The target is the flagellar biosynthesis protein FlgN from Tissierellia, possibly just one domain of it: MTYDNVKKMIELSLKKKDILIQILKLTTTQASTIENDNIDNLSKILIQKEKLMEEIDILDRDFLSLYNDIKSEEGIDNLEKINIEKYANIKSLKGIVTEINAILNDISMIDRNNTIKMKSNVDKVKSDLKQVKEVKRAYKGYNYEAVESILIDEKQ

The starting binder is an antibody Fv: VH: QVQLQESGPGLVKPSETLSLTCTVSGFSISNYILSWIRQPPGKGLEWIGYILRRHTSYFHSPLKSRVTISVDTSKNQFSLKLSSVTAADTAVYYCAKEFIDDSDPGRLTFAFDYWGQGTLVTVSS VL: DIQMTQSPSSLSASVGDRVTITCRASENIDDELAWYQQKQGKAPKLLLYAADNLEDGVPSRFSGSGSGTDYTLTISSLQPEDFATYFCQHYFDLPWTFGQGTKLEIK

Computed backbone of the complex, before any changes:
């Protein structure tokens, strides 16, 4: 049960990582598109990013459900307390979550800069702050942030 | 004018670390996903990995445990280290820049439009 | 990992010939495919992306087609500068992989 639930969390995390790579590519393309003042191309990028963020929301919901199942089954209040000798695949999950957080940090940094640049563009600034909100939501998701704090912990 | 150029030692001894640097001009390294790709003499191309930004490296291959990709934004450079090399690692090594479709930038394309000239690294005892 | 198999491994053709090179993926790649040309001693050059989209500056005699697992690069009337090795590459998911190459030689 717990071993299989960790395996499913790994599968969800790999899917999330693939989607975040796509978002990172679009986010880096957005930076150069803003510099070129191409409003039509900017809209295409933002539409695709929103679609990808909706896919991540589904993965995050499923991840949280499995995380809660493990806590209940093992009688623990956070995943940090899991017996890693018994569930060795936890190390693989920790590695993938570390990669996900690195990607999220890069996306967040670029989106902050993109938002600043877009405020100098008349027609897109107000409506396009959604991009920053989407990254903050993905980054601040309780299911990944809680696991990151426990498994990776730096002070989060 | 977009340019990428690989540099580093052309000869590496078995079990040592292969180390290459790609120097980039005509664009900021922070704005693009960048890759290392290799080609053994007379053989096909093998994607090694990419760097997404200055602090993040992503690898998908049997090489994963031996590969480190890093960036120095102040010099507009990114680097490859491949540890514990064998003769099978003899190849021409390329650095490459992601392609962006200007006509439809929402279309996700992970192809490479600009490549360095390539540098041959020979692993020999 | 998705395997990319090119056919033929090599072929000989004359200037003016129509040439077709095929690329087969081991699973559906949803048109997420690029074609490259590589001349002896040079880096690859991007020709097509998204299976059938021509990169800027590439001559219109190059075209791509296909879907799912089967893709084709066509050169409608071969020119002297087209003798090279051709690679397909998928980018559907990680790892991104290349075909083994097709060497096109002058007859």
């Amino acid at each position: 049960m717990t071993y299989d639930n960790v395996k499913k969390m790994i599968e969800l995390s790999l899917k999330k990582k693939d989607i975040l790579i796509q978002i990172l590519k679009l986010t880096t393309t957005q930076a150069s598109t803003i510099e070129n003042d191409n409003i039509d191309n900017l809209s295409k990028i933002l539409i695709q990013k929103e679609k990808l963020m909706e896919e991540i929301d589904i993965l995050d919901r499923d991840f949280l459900s499995l995380y809660n199942d493990i806590k209940s089954e093992e009688g623990i209040d956070n995943l940090e307390k899991i017996n890693i000798e018994k569930y060795a695949n936890i190390k693989s999950l920790k590695g993938i979550v570390t990669e996900i957080n690195a990607i999220l940090n890069d996306i967040s940094m670029i989106d902050r800069n993109n938002t600043i640049k877009m405020k100098s563009n008349v027609d897109k600034v107000k409506s396009d702050l959604k991009q920053v909100k989407e990254v903050k939501r993905a980054y601040k998701g309780y299911n990944y942030e809680a696991v990151e704090s426990i498994l990776i912990d730096e002070k989060q | 004018q977009v340019q990428l150029q690989e540099s580093g030692p052309g000869l590496v001894k078995p079990s040592e670390t292969l180390s290459l640097t790609c120097t980039v001009s005509g664009f900021s390294i922070s704005n693009y996903i960048l890759s290392w790709i290799r080609q053994p003499p007379g053989k096909g191309l093998e994607w090694i990995g990419y760097i997404l930004r200055r602090h993040t490296s992503y690898f998908h291959s049997p090489l994963k445990s031996r590969v480190t990709i890093s960036v120095d934004t102040s010099k507009n450079q990114f680097s490859l280290k491949l540890s514990s090399v064998t003769a099978a690692d003899t190849a021409v090594y390329y650095c490459a820049k992601e392609f962006i479709d200007d006509s439809d930038p929402g279309r996700l394309t992970f192809a490479f439009d600009y490549w360095g000239q390539g540098t041959l690294v020979t692993v020999s005892s | 990992d998705i395997q990319m198999t090119q056919s033929p491994s090599s072929l000989s053709a004359s200037v003016g010939d129509r040439v077709t090179i095929t690329c087969r993926a081991s699973e559906n790649i949803d048109d997420e495919l690029a074609w490259y040309q590589q001349k002896q001693g040079k880096a690859p050059k991007l020709l097509l992306y998204a299976a059938d989209n021509l990169e800027d500056g590439v001559p219109s005699r190059f075209s791509g087609s296909g879907s799912g697992t089967d893709y084709t690069l066509t050169i409608s009337s071969l020119q002297p500068e087209d003798f090279a090795t051709y690679f397909c590459q998928h980018y559907f998911d990680l790892p991104w992989t290349f075909g083994q190459g097709t060497k096109l030689e002058i007859k």

The site is a helical surface comprising target residues from Glu11 to Thr29, Asn41 to Leu52, and Glu99 to Ile110. Antibody residues are numbered sequentially along each chain and marked heavy-chain or light-chain; unmarked residues are the target's. Every structure and outcome here is a model's prediction, and no binding was measured.

What comes of aspartate in place of heavy-chain Glu98, in CDR-H3 of a starting design that the model cannot dock reliably? The result is a large predicted gain, and this mutant becomes the current lead. Heavy-chain Asp98 forms a salt bridge with Lys25. Both acids carry the same charge, so the shorter side chain probably positions it better.

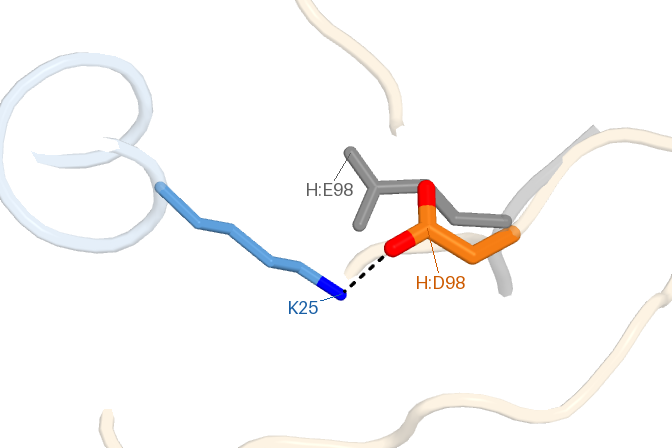
Aspartate in place of heavy-chain Glu98 beside Lys25, with the old side chain gray, the new one orange and target residues blue. Dashes in these pictures mark polar contacts in a single prediction; the text follows the consensus of the predictions, so the two can differ.

How does the lead respond to glycine in place of heavy-chain Pro105, which rests against Asn41 and Ile45, with serine in place of heavy-chain Gly106, which grazes Leu26, Lys44, Ile45 and Gln48? The pair is computed to be strongly unfavorable, leaving no reliable pose. Losing the proline ring may loosen CDR-H3, and serine may crowd it, but their effects cannot be separated.

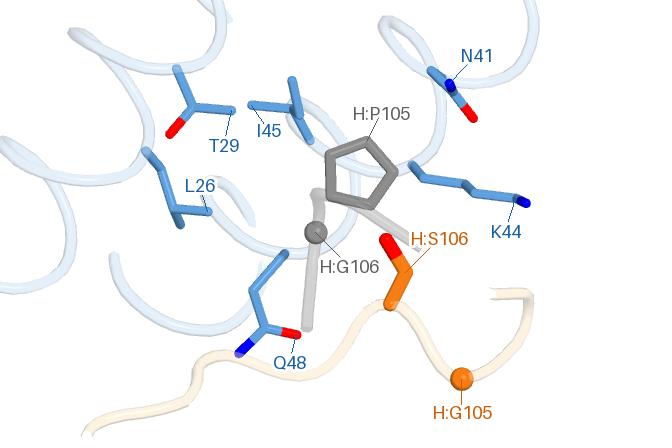
Glycine and serine at heavy-chain 105 and 106, near Asn41, Lys44 and Ile45.

Heavy-chain Leu52, in CDR-H2, lies against Leu24 and Lys25. What does phenylalanine do in its place? This mutant is far inferior by the score and has no dependable docking. The larger ring may be hard to accommodate with the rest of the loop as it stands.

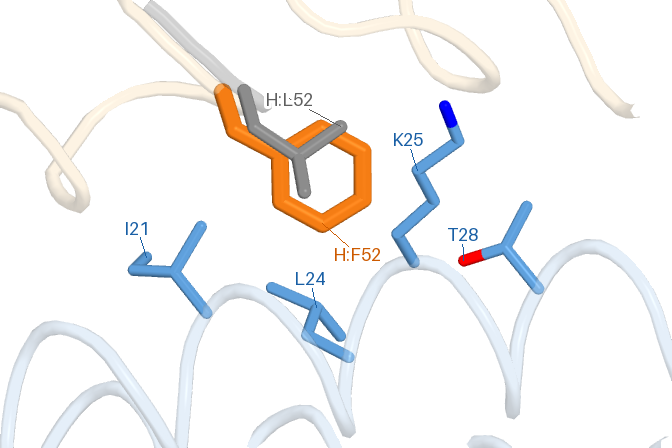
Phenylalanine at heavy-chain 52, near Leu24 and Lys25.

What about glycine in place of heavy-chain Arg54, the salt-bridge partner of Asp106, plus isoleucine in place of the lightly touching heavy-chain Gly106? The predicted loss is large. Heavy-chain Gly54 makes no lasting contact, and while the isoleucine meets Lys44 and Ile45, heavy-chain Pro105 loses Ile45. Both the missing charge pair and the displaced packing could contribute.

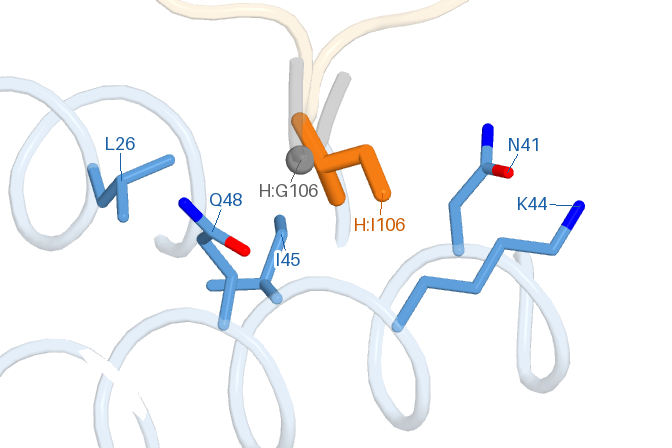
Isoleucine at heavy-chain 106, near Lys44 and Ile45.

What follows from tyrosine in place of heavy-chain Leu52, which contacts Leu24 and Lys25, and serine in place of heavy-chain Pro105, which contacts Asn41 and Ile45? Together they are computed to be very unfavorable. The tyrosine keeps its predecessor's partners and adds Ile21, while the serine retains only Asn41. Weaker nonpolar packing at Ile45 is a plausible cost, though the tyrosine may share responsibility.

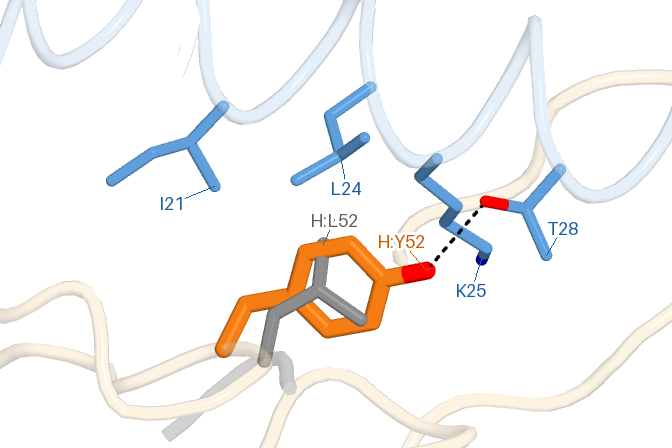
Tyrosine at heavy-chain 52, near Ile21, Leu24 and Lys25.

Heavy-chain Ile33, in CDR-H1, brushes Ile21 and Lys25, and heavy-chain Asp98 pairs with Lys25. How does a mutant fare with leucine in place of the first and glycine in place of the second? It takes a large predicted loss, and its placement becomes uncertain. Removing the salt bridge is a likely cause, although the leucine is not tested alone.

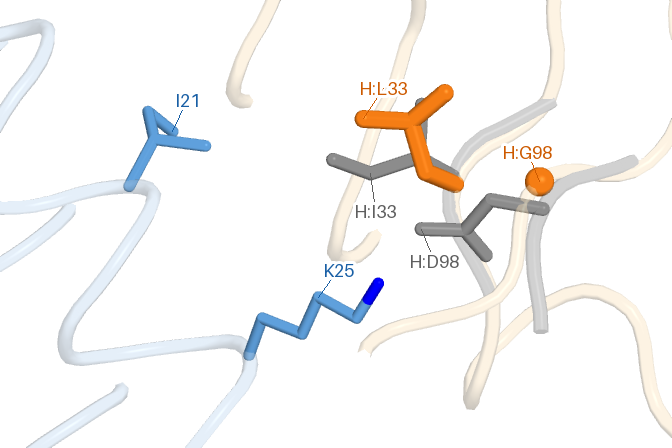
Leucine and glycine at heavy-chain 33 and 98, with Ile21 and Lys25.

What is the effect of serine in place of heavy-chain Tyr58, a CDR-H2 residue with no consistent target contact? The mutant is superior by the score and becomes the current lead, keeping heavy-chain Asp98. The serine just reaches Lys17 and Glu99. A small polar group may settle beside these charges more easily than a bulky ring.

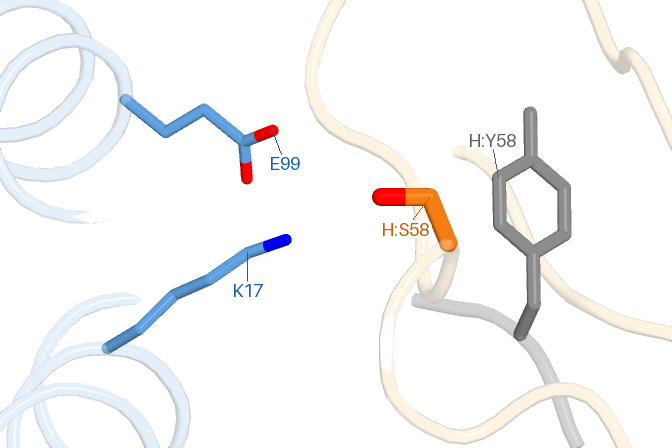
Serine at heavy-chain 58, near Lys17 and Glu99.

Heavy-chain Arg53 leans on Leu24 and Ile110, while heavy-chain Gly106 skims the surface around Ile45. What happens with glutamine in place of the arginine and isoleucine in place of the glycine? The combination is computed to be strongly unfavorable. Glutamine keeps Leu24 and hydrogen-bonds to Thr28, and isoleucine presses on Lys44 and Ile45. However, heavy-chain Phe99 and heavy-chain Ser103 lose their backbone hydrogen bonds to Lys25 and Lys44, respectively, and heavy-chain Ile100 leaves Thr29. This suggests that CDR-H3 shifts, though either replacement could be involved.

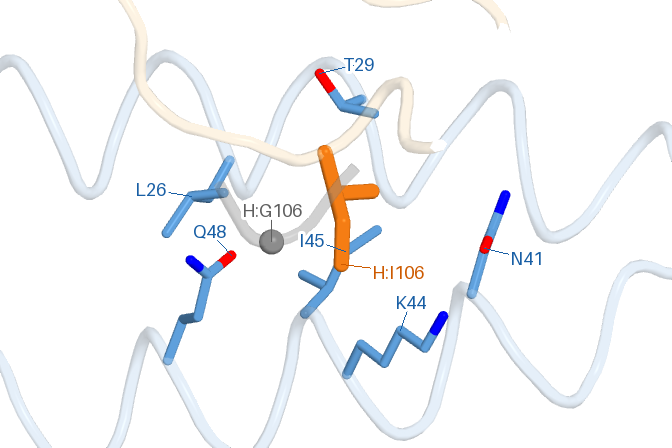
Isoleucine at heavy-chain 106, with Thr29, Lys44 and Ile45.

How does glutamate do in place of heavy-chain Thr56, which has a backbone hydrogen bond to Lys17? It brings a predicted loss. The bond survives, so the contacts leave this result unexplained.

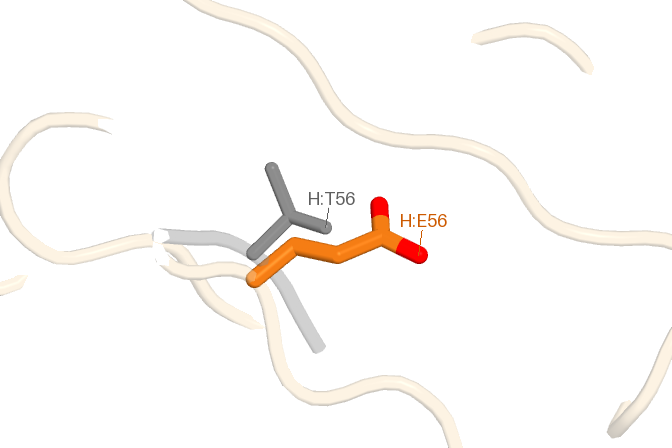
Glutamate in place of heavy-chain Thr56, with no target residue near enough to draw.

Heavy-chain Tyr50 sits against Ile21. What results from threonine in its place? The mutant is far inferior by the score, and the model no longer settles on a pose. Threonine is probably too short to cover Ile21 as the aromatic ring does.

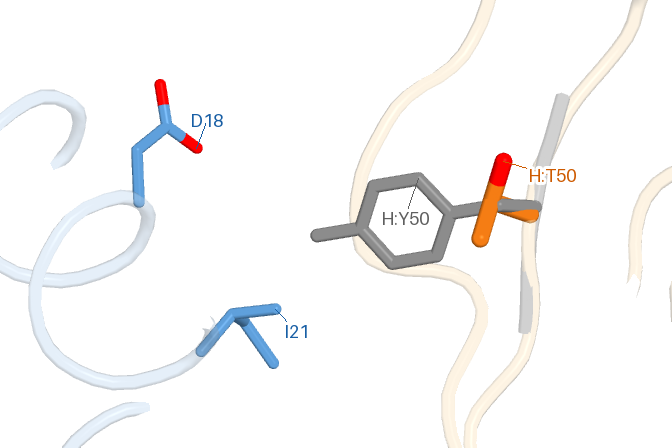
Threonine at heavy-chain 50, with Asp18 and Ile21.

What does phenylalanine do in place of heavy-chain Asp102, which makes only glancing contact with Asn41? It is computed to be unfavorable. A backbone hydrogen bond to Asn41 appears, but the ring gains no packing partner, perhaps leaving a nonpolar group exposed where an acid was comfortable.

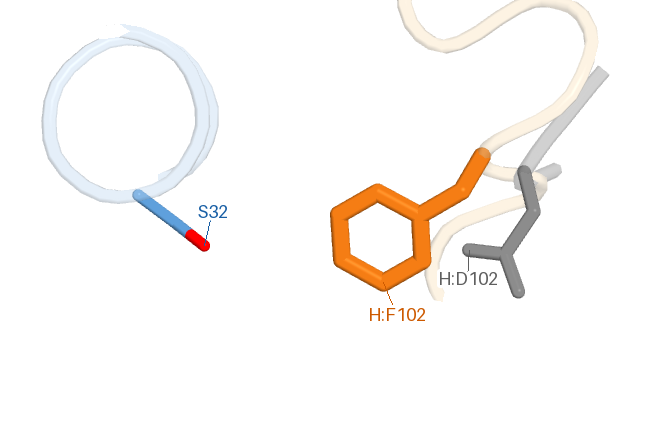
Phenylalanine at heavy-chain 102, near Ser32.

What about tryptophan in place of heavy-chain Ser58, which lightly touches Lys17 and Glu99? A large predicted loss follows. Like the original tyrosine, tryptophan finds no consistent contact, supporting the inference that this position suits a small polar residue.

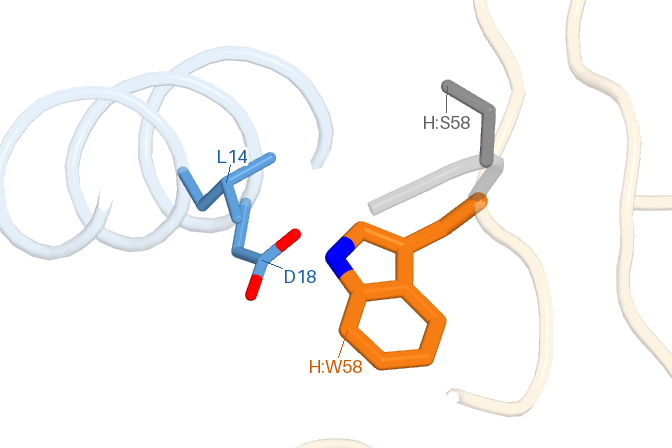
Tryptophan at heavy-chain 58, with Leu14 and Asp18.

Heavy-chain His55 nestles against Ile21, Ala102 and Ile103 and hydrogen-bonds to Asp106. How does leucine perform in its place? The replacement is computed to be highly unfavorable, with no trustworthy pose. Leucine could offer nonpolar packing, but it lacks the flat ring and the hydrogen bond that this partly polar spot seems to need.

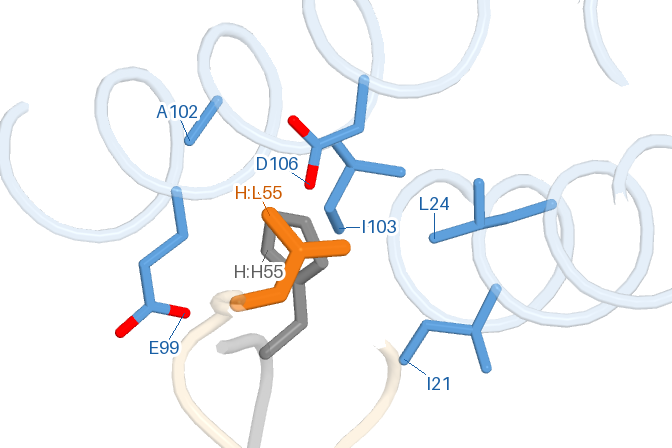
Leucine at heavy-chain 55, among Ile21, Ala102, Ile103 and Asp106.

What comes of phenylalanine in place of heavy-chain Leu52, against Leu24 and Lys25, together with glutamate in place of heavy-chain Thr56, bonded through the backbone to Lys17? This mutant is superior by the score, and both replacements join the current lead. Each keeps its position's contacts. Elsewhere, heavy-chain Phe99 loses its backbone bond to Lys25, and light-chain Asp93 comes close to the like-charged Asp18, so the contacts do not explain the gain. Each replacement was unfavorable alone, although phenylalanine was tried before heavy-chain Ser58 arrived. The ring's value thus appears to depend on the surrounding CDR-H2 residues.

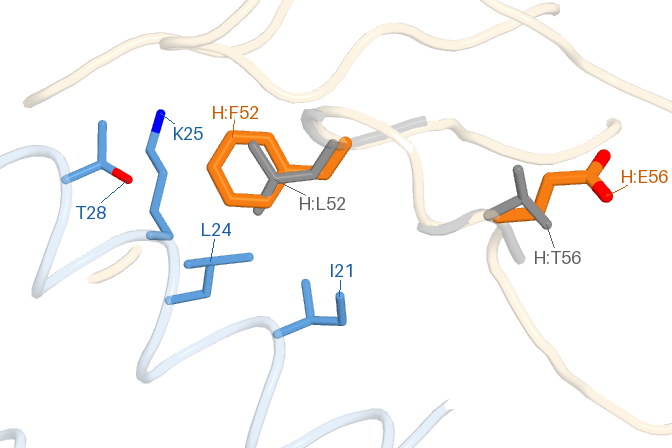
Phenylalanine at heavy-chain 52 and glutamate at heavy-chain 56, with Ile21, Leu24, Lys25 and Thr28.

What does threonine do in place of heavy-chain Gly106, which brushes Leu26, Lys44, Ile45 and Gln48? The outcome is a predicted loss. Threonine lies against Lys44 and Ile45, and light-chain Asp93 is no longer close to Asp18, but heavy-chain Ser103 loses its backbone bond to Lys44. A side chain here probably nudges the loop out of position, which also fits the serine and isoleucine mutants.

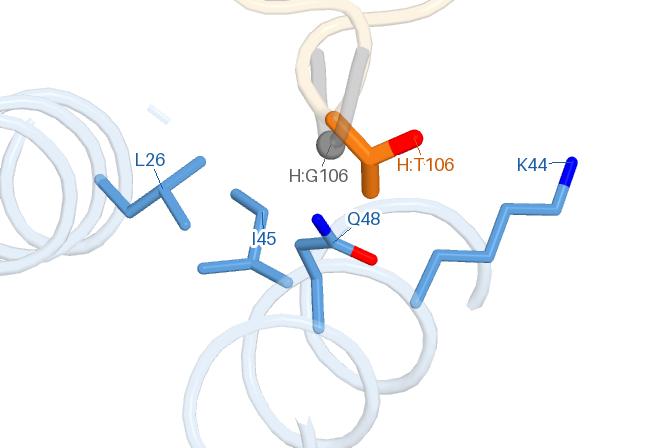
Threonine at heavy-chain 106, near Leu26, Lys44, Ile45 and Gln48.

The best design overall carries heavy-chain Phe52, Glu56, Ser58 and Asp98. It is far superior to the start by the score, and its interface is modelled with confidence: VH: QVQLQESGPGLVKPSETLSLTCTVSGFSISNYILSWIRQPPGKGLEWIGYIFRRHESSFHSPLKSRVTISVDTSKNQFSLKLSSVTAADTAVYYCAKDFIDDSDPGRLTFAFDYWGQGTLVTVSS VL: DIQMTQSPSSLSASVGDRVTITCRASENIDDELAWYQQKQGKAPKLLLYAADNLEDGVPSRFSGSGSGTDYTLTISSLQPEDFATYFCQHYFDLPWTFGQGTKLEIK

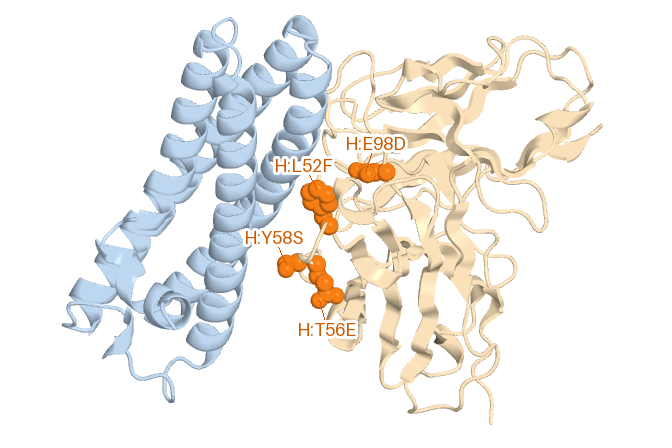
The final complex, with the target pale blue, the binder pale orange and the side chains that differ from the start as orange spheres.

The predictions favor an interface carried mainly by CDR-H2 and CDR-H3. The target's charges suit a short acid at heavy-chain 98 for Lys25, and small, polar heavy-chain Ser58, which in the final model hydrogen-bonds to Lys17 and Glu99. Asp106 pairs with heavy-chain Arg54 and with heavy-chain His55, whose ring also covers Ile21, Ala102 and Ile103. Aromatic packing suits Ile21, through heavy-chain Tyr50, and Leu24 and Lys25, through heavy-chain Phe52, though the latter is favored only in the design that also has heavy-chain Glu56 and Ser58.

In CDR-H3, the predictions favor keeping heavy-chain Pro105 against Asn41 and Ile45, followed by glycine, with heavy-chain Ile100 on Thr29, heavy-chain Leu108 on Gln22, Lys25 and Leu26, and heavy-chain Phe110 on Gln22. They argue against large rings at heavy-chain 58 or 102, added bulk at heavy-chain 106, and giving up the rings at heavy-chain 50 or 55.